Side-Chain Changes in a Minibinder Directed at a HEAT Repeat Protein

The target was a HEAT repeat protein from Bacteroidota.

Target sequence: MCIDKVLSDIIAIKNGFQHILDGADGILSTYSKEQCFEFALELFKHEAYQARMLATTVLGRLATTNDDALYFLKEQVSTDENWRVQEMLAKAFDEVCKRRGYEMSLSLIEEWINDDNRM

Starting minibinder sequence: NEIDFDKLFDRIFELIKKVIKKGKVSDKARPFAIILMGIFGSLYSDISDSDSKERAREFFDELKELYPEYREKSEFPPNPAFENRLNSILEKIS

Predicted structure:
Amino acid sequence: MCIDKVLSDIIAIKNGFQHILDGADGILSTYSKEQCFEFALELFKHEAYQARMLATTVLGRLATTNDDALYFLKEQVSTDENWRVQEMLAKAFDEVCKRRGYEMSLSLIEEWINDDNRM
Amino acid sequence: NEIDFDKLFDRIFELIKKVIKKGKVSDKARPFAIILMGIFGSLYSDISDSDSKERAREFFDELKELYPEYREKSEFPPNPAFENRLNSILEKIS
Repeated sequence: MCIDKVLSDIIAIKNGFQHILDGADGILSTYSKEQCFEFALELFKHEAYQARMLATTVLGRLATTNDDALYFLKEQVSTDENWRVQEMLAKAFDEVCKRRGYEMSLSLIEEWINDDNRM
Repeated sequence: NEIDFDKLFDRIFELIKKVIKKGKVSDKARPFAIILMGIFGSLYSDISDSDSKERAREFFDELKELYPEYREKSEFPPNPAFENRLNSILEKIS
């Protein structure tokens, strides 16, 4: 599995998200969780929104158990202006909520909303 | 094993209202509305009893009354991600 190949394939596709989900599945099945986290941070620096969507998807899967991934979603992905990335963020939180539970997930979001310096 | 759906819906509703209020002041609040809509949809999909489903529908009716006002008063343009989430919930409820 080559990350550059995955990236080039998804950038060629303008709409939809299934190709992003498939790319994330490939990355997560090929590399360790620690490697996936590092790849996602680098992917999120990319100017192409598809790369940032891929990063968001990978981070969402990791964030079910990894608090650093969850923090990155909160601090960096949540500020993305691209509506497709915002939609991927919401899909990522669907997974987080399923694994961490509704009460914990809502408490986290409430803390983020109450942080007036970042809102 | 047991989920207090009424409590969670009340909490989601209050948080969405807070985000809408902040969204009039700050664009940074907008993504949280999209996230909370997603959590609402997931929670609705987990409901198995009719009383909780009816409560969720009443809650969504209240949310729909906020949407026209939110969209017209918002300082940011219509958001396709938010509308996609809203439509997804409408399909689940209908």

Nothing was measured in the laboratory; all structures and effects on binding described here are computational predictions.

The first variant carried S42K in binder helix 2, where the backbone of S42 formed a hydrogen bond to target Y102. Relative to the starting design, which served as the reference, the change was predicted to be neutral. The lysine kept that bond and lay against target K98 and Y102. Any benefit from the added contact may have been offset by placing two positive charges together. The reference was kept.

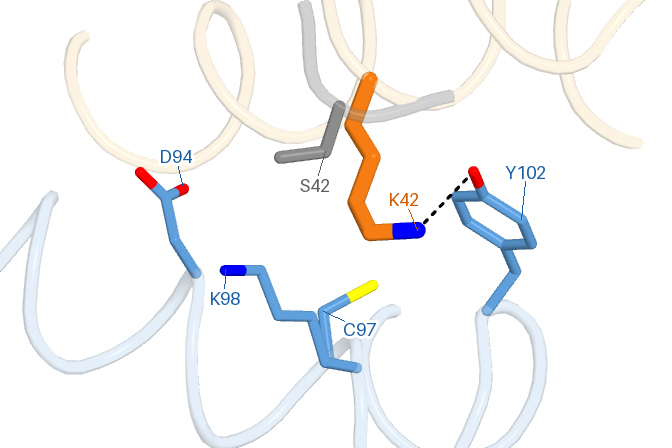
S42K beside target D94, C97, K98 and Y102, with the old side chain in gray, the new one in orange and target residues in blue, as in all the close-ups. Dashes in these pictures mark polar contacts in a single prediction; the description keeps to bonds found in a majority of the models.

L36R replaced a helix 2 leucine that rested against target I109. The calculation strongly disfavored this variant and gave no reliable model of the complex. A long, charged side chain was probably a poor partner for the nonpolar isoleucine.

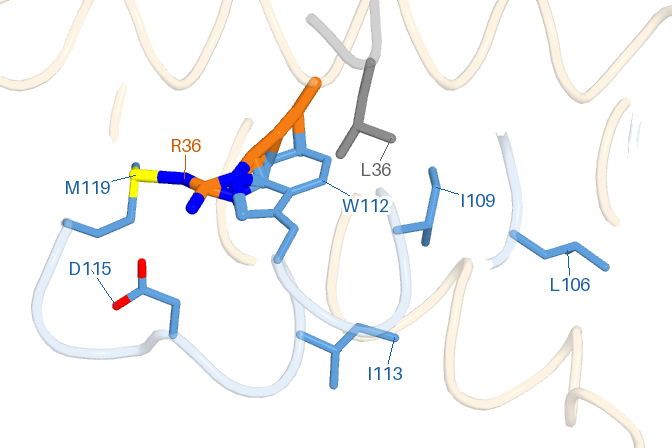
L36R with nearby target residues, including L106, I109, W112 and I113.

L36Q put an uncharged amide in place of the same leucine next to target I109. Predicted binding was greatly reduced, again without a dependable binding mode. Since glutamine fared as poorly as arginine, charge alone was an unlikely explanation, and the site appeared to need a hydrophobic side chain.

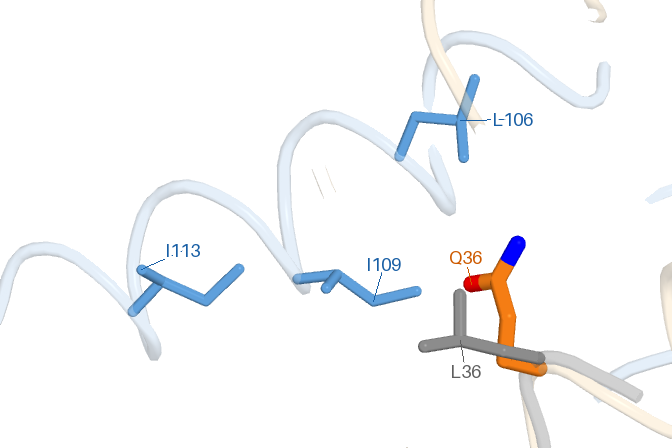
L36Q with target L106, I109 and I113.

In binder helix 4, P80A removed a proline that touched target W83. Predicted binding was essentially unchanged. The alanine made no persistent contact, and the hydrogen bonds from binder N79 and N84 to target Q86 and E87 disappeared, while binder A29 and F32 gained contacts at the target's C-terminus. These shifts may have balanced out, and the change was not retained.

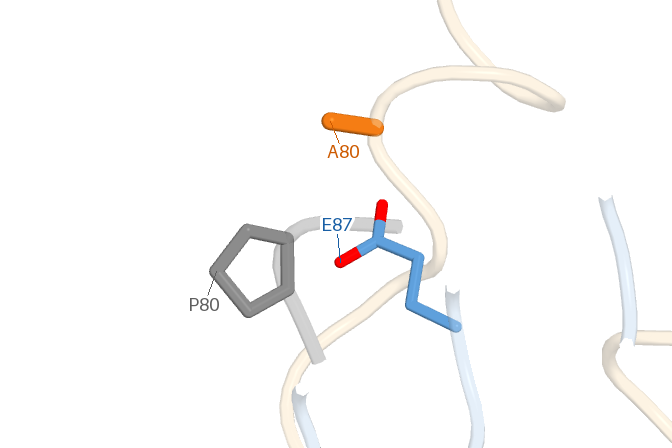
P80A near target E87, with the old binder superimposed on the new pose.

The next variant combined V19E, K28I and L43V. V19, in helix 1, contacted target I113. In helix 2, K28 only grazed target M119, while L43 lay against target Y102 and hydrogen-bonded to it through the backbone. The combination was predicted to be highly deleterious, and the binder could not be placed with confidence. A carboxylate beside I113 or poorer packing at Y102 could have been responsible, but the effects of the individual changes could not be separated.

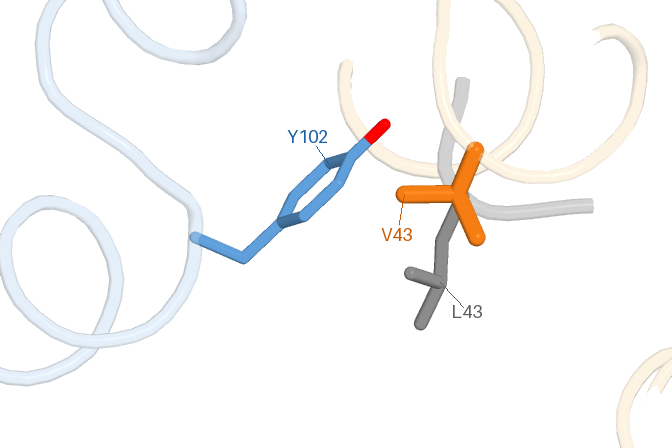
L43V beside target Y102, with the variant overlaid on the reference pose.

P31A altered a helix 2 proline that made only marginal contact with target S78 and Q86. The calculation favored this variant. The alanine settled against S78, and nearby binder D27 gained a contact with target E81 and a backbone hydrogen bond to Q86, although binder K22 lost its hold on target I113. Alanine restores the backbone NH that proline lacks, which may have let this part of the helix sit closer to the target. The variant became the reference.

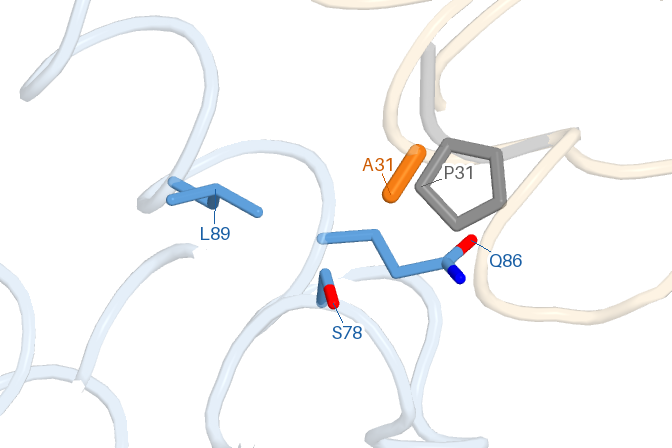
P31A with target S78, Q86 and L89.

F32R exchanged a helix 2 phenylalanine that was nestled among target I109, W112, I113 and D116. Predicted binding was sharply reduced, and no credible complex emerged. Although arginine might in principle pair with D116, the rest of this patch was hydrophobic and probably suited the aromatic ring much better.

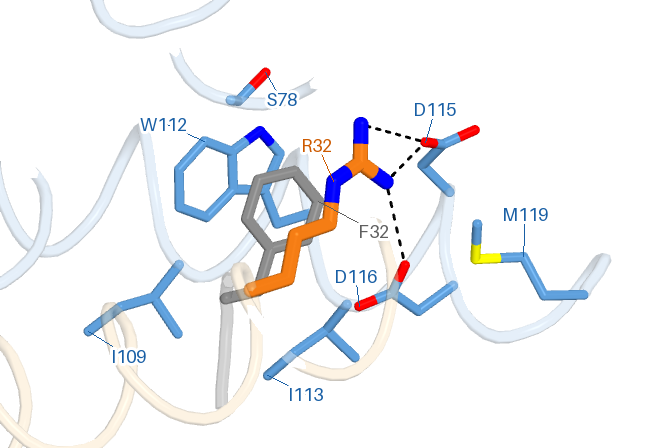
F32R with surrounding target residues, including I109, W112, I113 and D116.

P80K returned to the helix 4 proline that touched target W83. This change was predicted to be beneficial. The lysine maintained the contact, and neighboring binder A81 now reached W83 as well. Lysine can lay its methylene groups and positive charge against an indole ring. Alanine, tried in the starting design, could not, which suggested that the gain involved more than removing proline. P80K joined P31A in the reference.

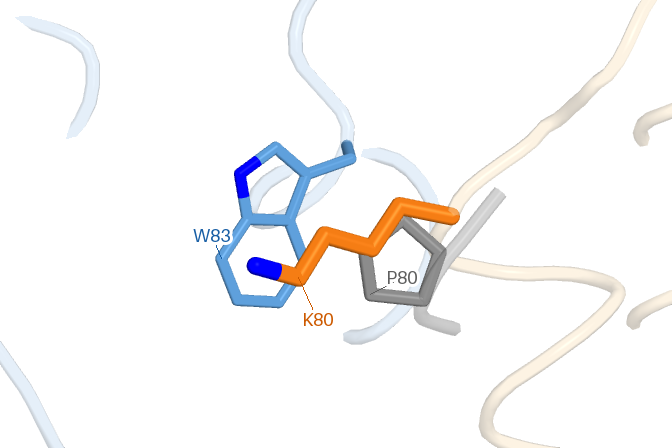
P80K beside target W83.

I35V shortened a helix 2 side chain that touched target L89, F93 and I109. The calculation disfavored it. Valine still met L89 and F93 but no longer reached I109, and a new contact between binder I34 and target Q86 did not compensate. The extra carbon of isoleucine was probably needed to fill this hydrophobic site.

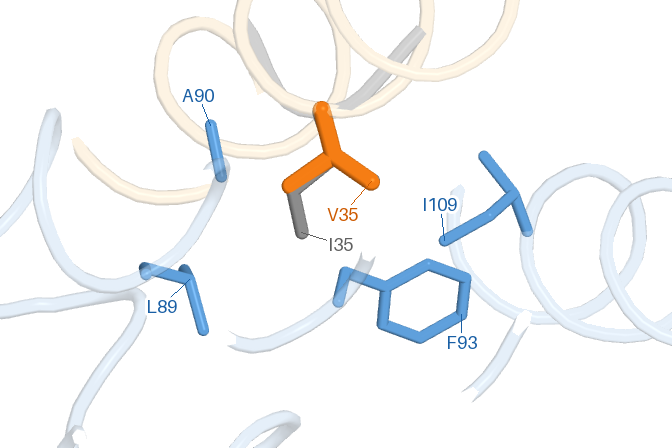
I35V with target L89, A90, F93 and I109.

In helix 1, R11A truncated an arginine that lay along target L106, hydrogen-bonded to target S107 and formed a salt bridge with target E110. The change was predicted to be severely deleterious, leaving no trustworthy pose. Alanine could supply neither the long aliphatic stem nor the charged tip, both of which had apparently been useful.

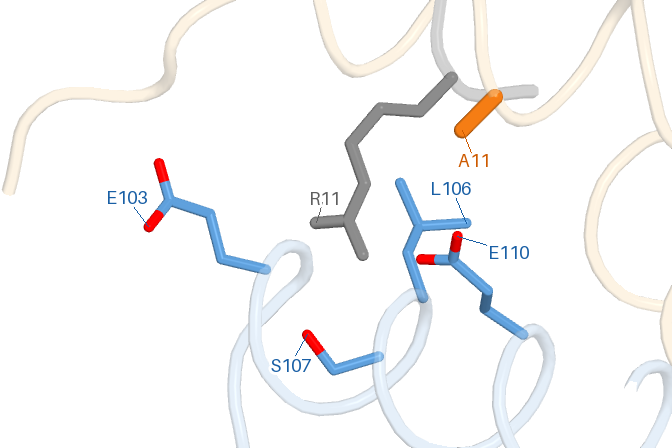
R11A with target E103, L106, S107 and E110, the variant overlaid on the reference pose.

G38L added a side chain in helix 2, where glycine had barely approached target D94. Predicted binding was reduced. The leucine touched target A90, K91 and D94, but binder I35, I39 and S42 lost their contacts with target I109, L106 and Y102, respectively. The added bulk probably propped the helix away from the target, so that its own contacts came at the expense of more valuable ones.

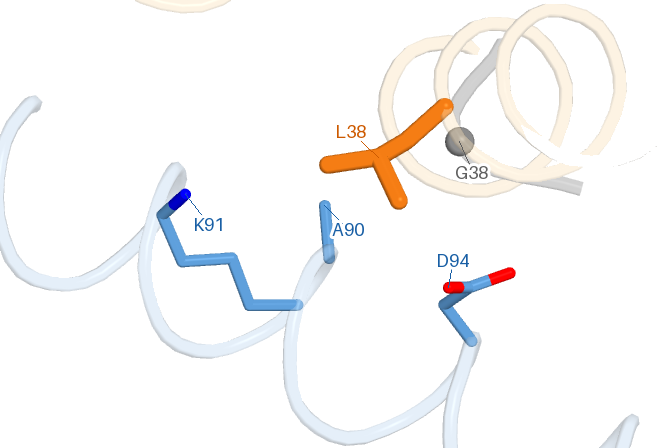
G38L with target A90, K91 and D94.

R11V, S26Q and K28E were introduced together. R11 engaged target L106, S107 and E110, and the loop residue S26 hydrogen-bonded to target D116. K28 by now lay against target E75 and T79, forming a salt bridge with the glutamate. This variant was heavily disfavored by the calculation, which found no convincing arrangement of the two proteins. Losing the arginine might have sufficed, as with R11A, and K28E would also have set like charges together, but no change could be singled out.

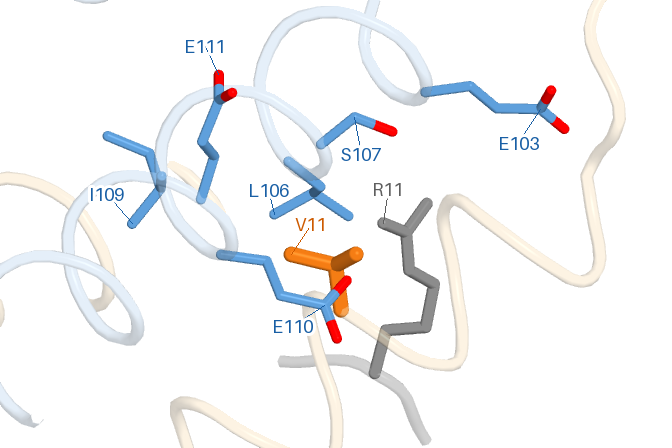
R11V with target residues including L106, S107 and E110, the variant overlaid on the reference pose.

K18E reversed the charge of a helix 1 lysine that hydrogen-bonded to target N114. Predicted binding was much reduced. The glutamate only brushed N114, and in helix 2 binder I39 lost its contact with target L106, while S42 and D46 lost interactions with target Y102. Glutamate cannot donate a hydrogen bond as lysine does and may have been repelled by this acidic stretch of the target, though the distant losses had no obvious explanation.

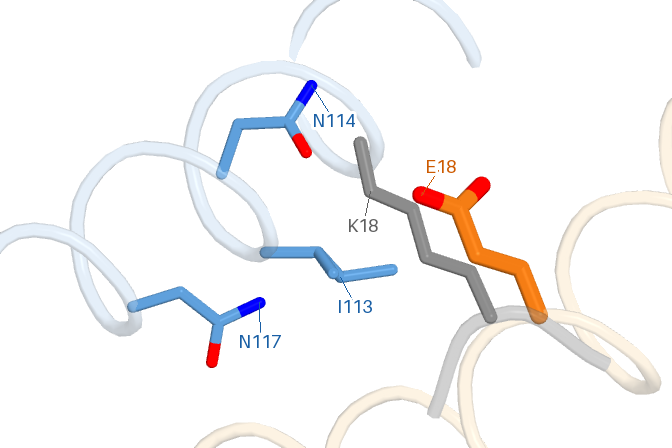
K18E with target I113, N114 and N117.

K28V changed only the helix 2 lysine that touched target T79 and paired with target E75. The predicted effect was strongly deleterious, and the binding mode became uncertain. Valine could not form the salt bridge and is also less suited to a helix. Either drawback could have mattered, and both were consistent with the earlier variants containing isoleucine or glutamate here, each of which gave up the positive charge.

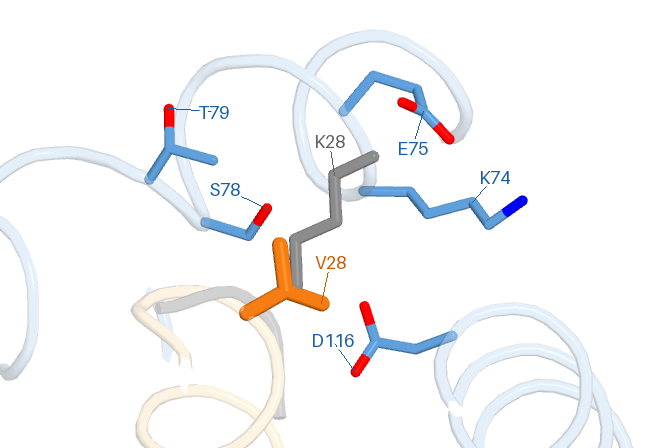
K28V with target residues including E75, S78, T79 and D116, the variant overlaid on the reference pose.

L43W enlarged the helix 2 residue lying against target Y102. The calculation disfavored this variant by a wide margin and could not settle on a pose. Tryptophan preserved the hydrophobic character, so the likelier difficulty was fitting its large, rigid ring system into the space occupied by leucine.

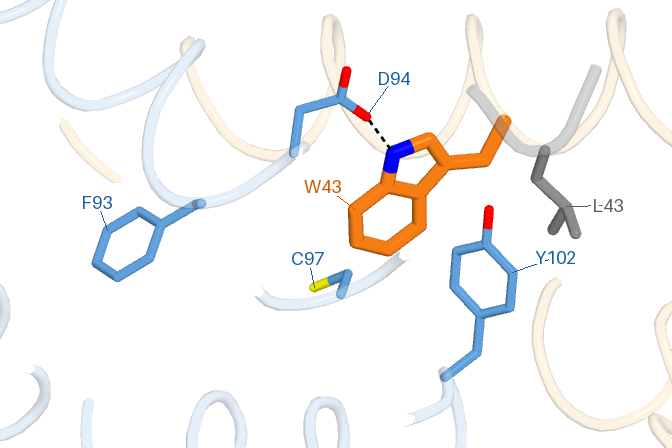
L43W with target F93, D94, C97 and Y102.

Another variant made three changes in helix 2: R30K, I35V and S42L. R30 touched target Q86 and hydrogen-bonded to the backbone of target S78 and D80. I35 contacted target L89, F93 and I109, and S42 now hydrogen-bonded to target D94 and touched Y102. Predicted binding was drastically reduced, with no well-defined complex. I35V had already been disfavored alone, and lysine may have been unable to reproduce the hydrogen bonds of the branched guanidinium group. The contribution of S42L could not be determined.

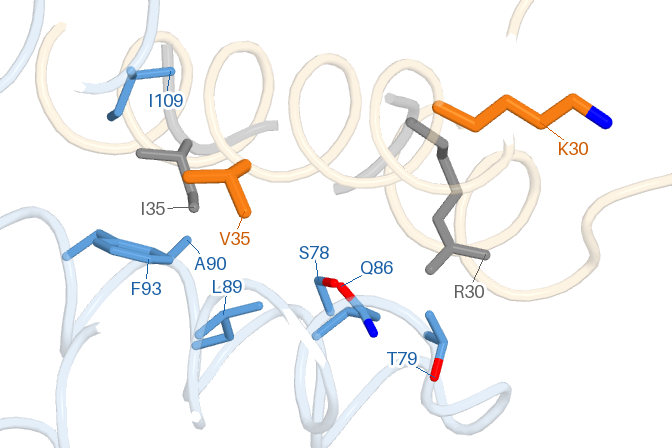
I35V and R30K with target residues including S78, Q86, L89, F93 and I109.

D27N, I34A and S42L were likewise combined in helix 2. D27 rested on target T79, I34 only skimmed target Q86 and A90, and S42 interacted with target D94 and Y102. Predicted binding was improved. N27 touched target T79 and E81 and made a backbone hydrogen bond to Q86, while A34 remained at the fringe of the interface. L42 spread across target D94, C97, K98 and Y102, with a backbone hydrogen bond to the tyrosine. Removing a negative charge near E81 and adding nonpolar packing without lysine's charge were both plausible benefits, although neither was isolated. They came despite the loss of binder A81's contact with target W83 and a close approach of binder R85 to the like-charged target K91. All three changes entered the reference.

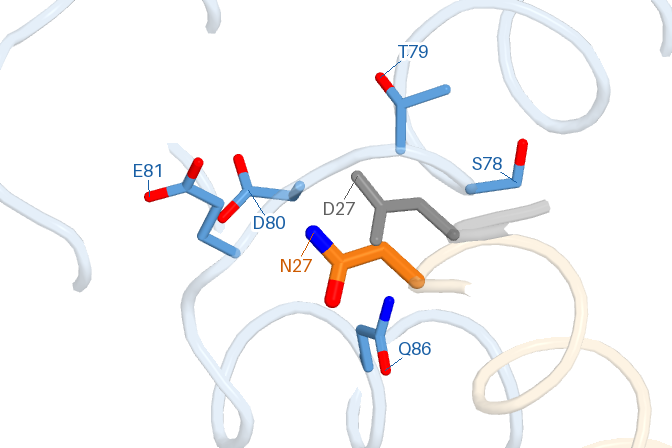
D27N with target S78, T79, D80, E81 and Q86.

F5Y, I35V and L43M were then applied together. F5, in helix 1, had no lasting target contact. I35 touched target L89, A90, F93 and I109, and L43 contacted target Y102 and hydrogen-bonded to it through the backbone. The combination was predicted to be deleterious. Y5 just reached Y102 and M43 preserved the leucine's interactions, but V35 lost L89. Binder R11 also lost a salt bridge with target E103, and binder I39 parted from Y102. Valine again seemed too short to span its site, though the other changes may have contributed. The reference was kept.

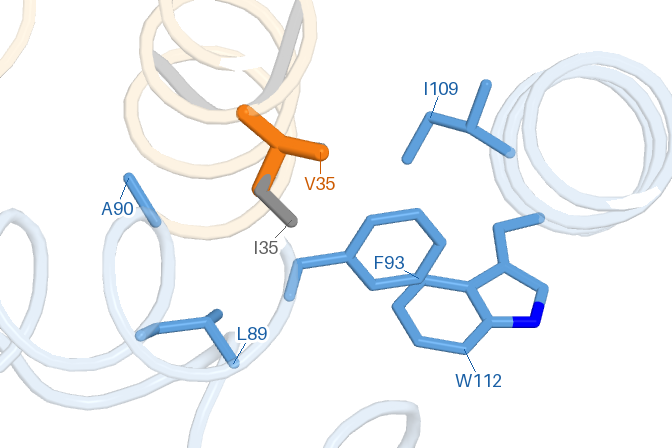
I35V with target L89, A90, F93, I109 and W112.

The best design overall therefore carried D27N, P31A, I34A, S42L and P80K. Its interface was modelled with confidence, and its predicted binding was greatly improved over that of the starting design.

Final minibinder sequence: NEIDFDKLFDRIFELIKKVIKKGKVSNKARAFAAILMGIFGLLYSDISDSDSKERAREFFDELKELYPEYREKSEFPPNKAFENRLNSILEKIS

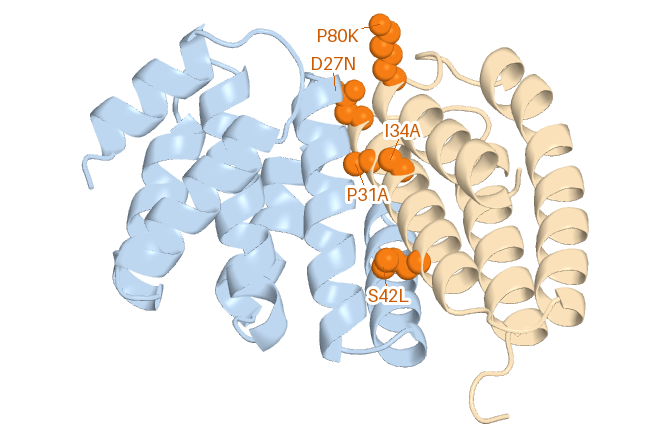
The final complex, with the target in pale blue, the binder in pale orange and the side chains that differ from the starting design as orange spheres.

Taken together, the predictions favored a closely fitted hydrophobic center, in which binder F32, I35 and L36 covered the target surface formed by L89, F93, I109, W112 and I113, and binder L43 met target Y102. Binder I12, L15, V19 and I39 extended this packing in the model, although none was varied alone. Around that center, the calculation favored positive side chains: R11 against target S107 and E110, K18 near target N114, K28 opposite target E75, and K80 beside target W83. It also favored a small residue at binder position 38, alanine over proline at 31, and N27, A34 and L42 as a group. The features to avoid, according to these predictions, were polar or charged side chains at binder positions 32 and 36, a shorter side chain at 35, added bulk at 38 or 43, and the removal or reversal of the positive charge at 11, 18 or 28.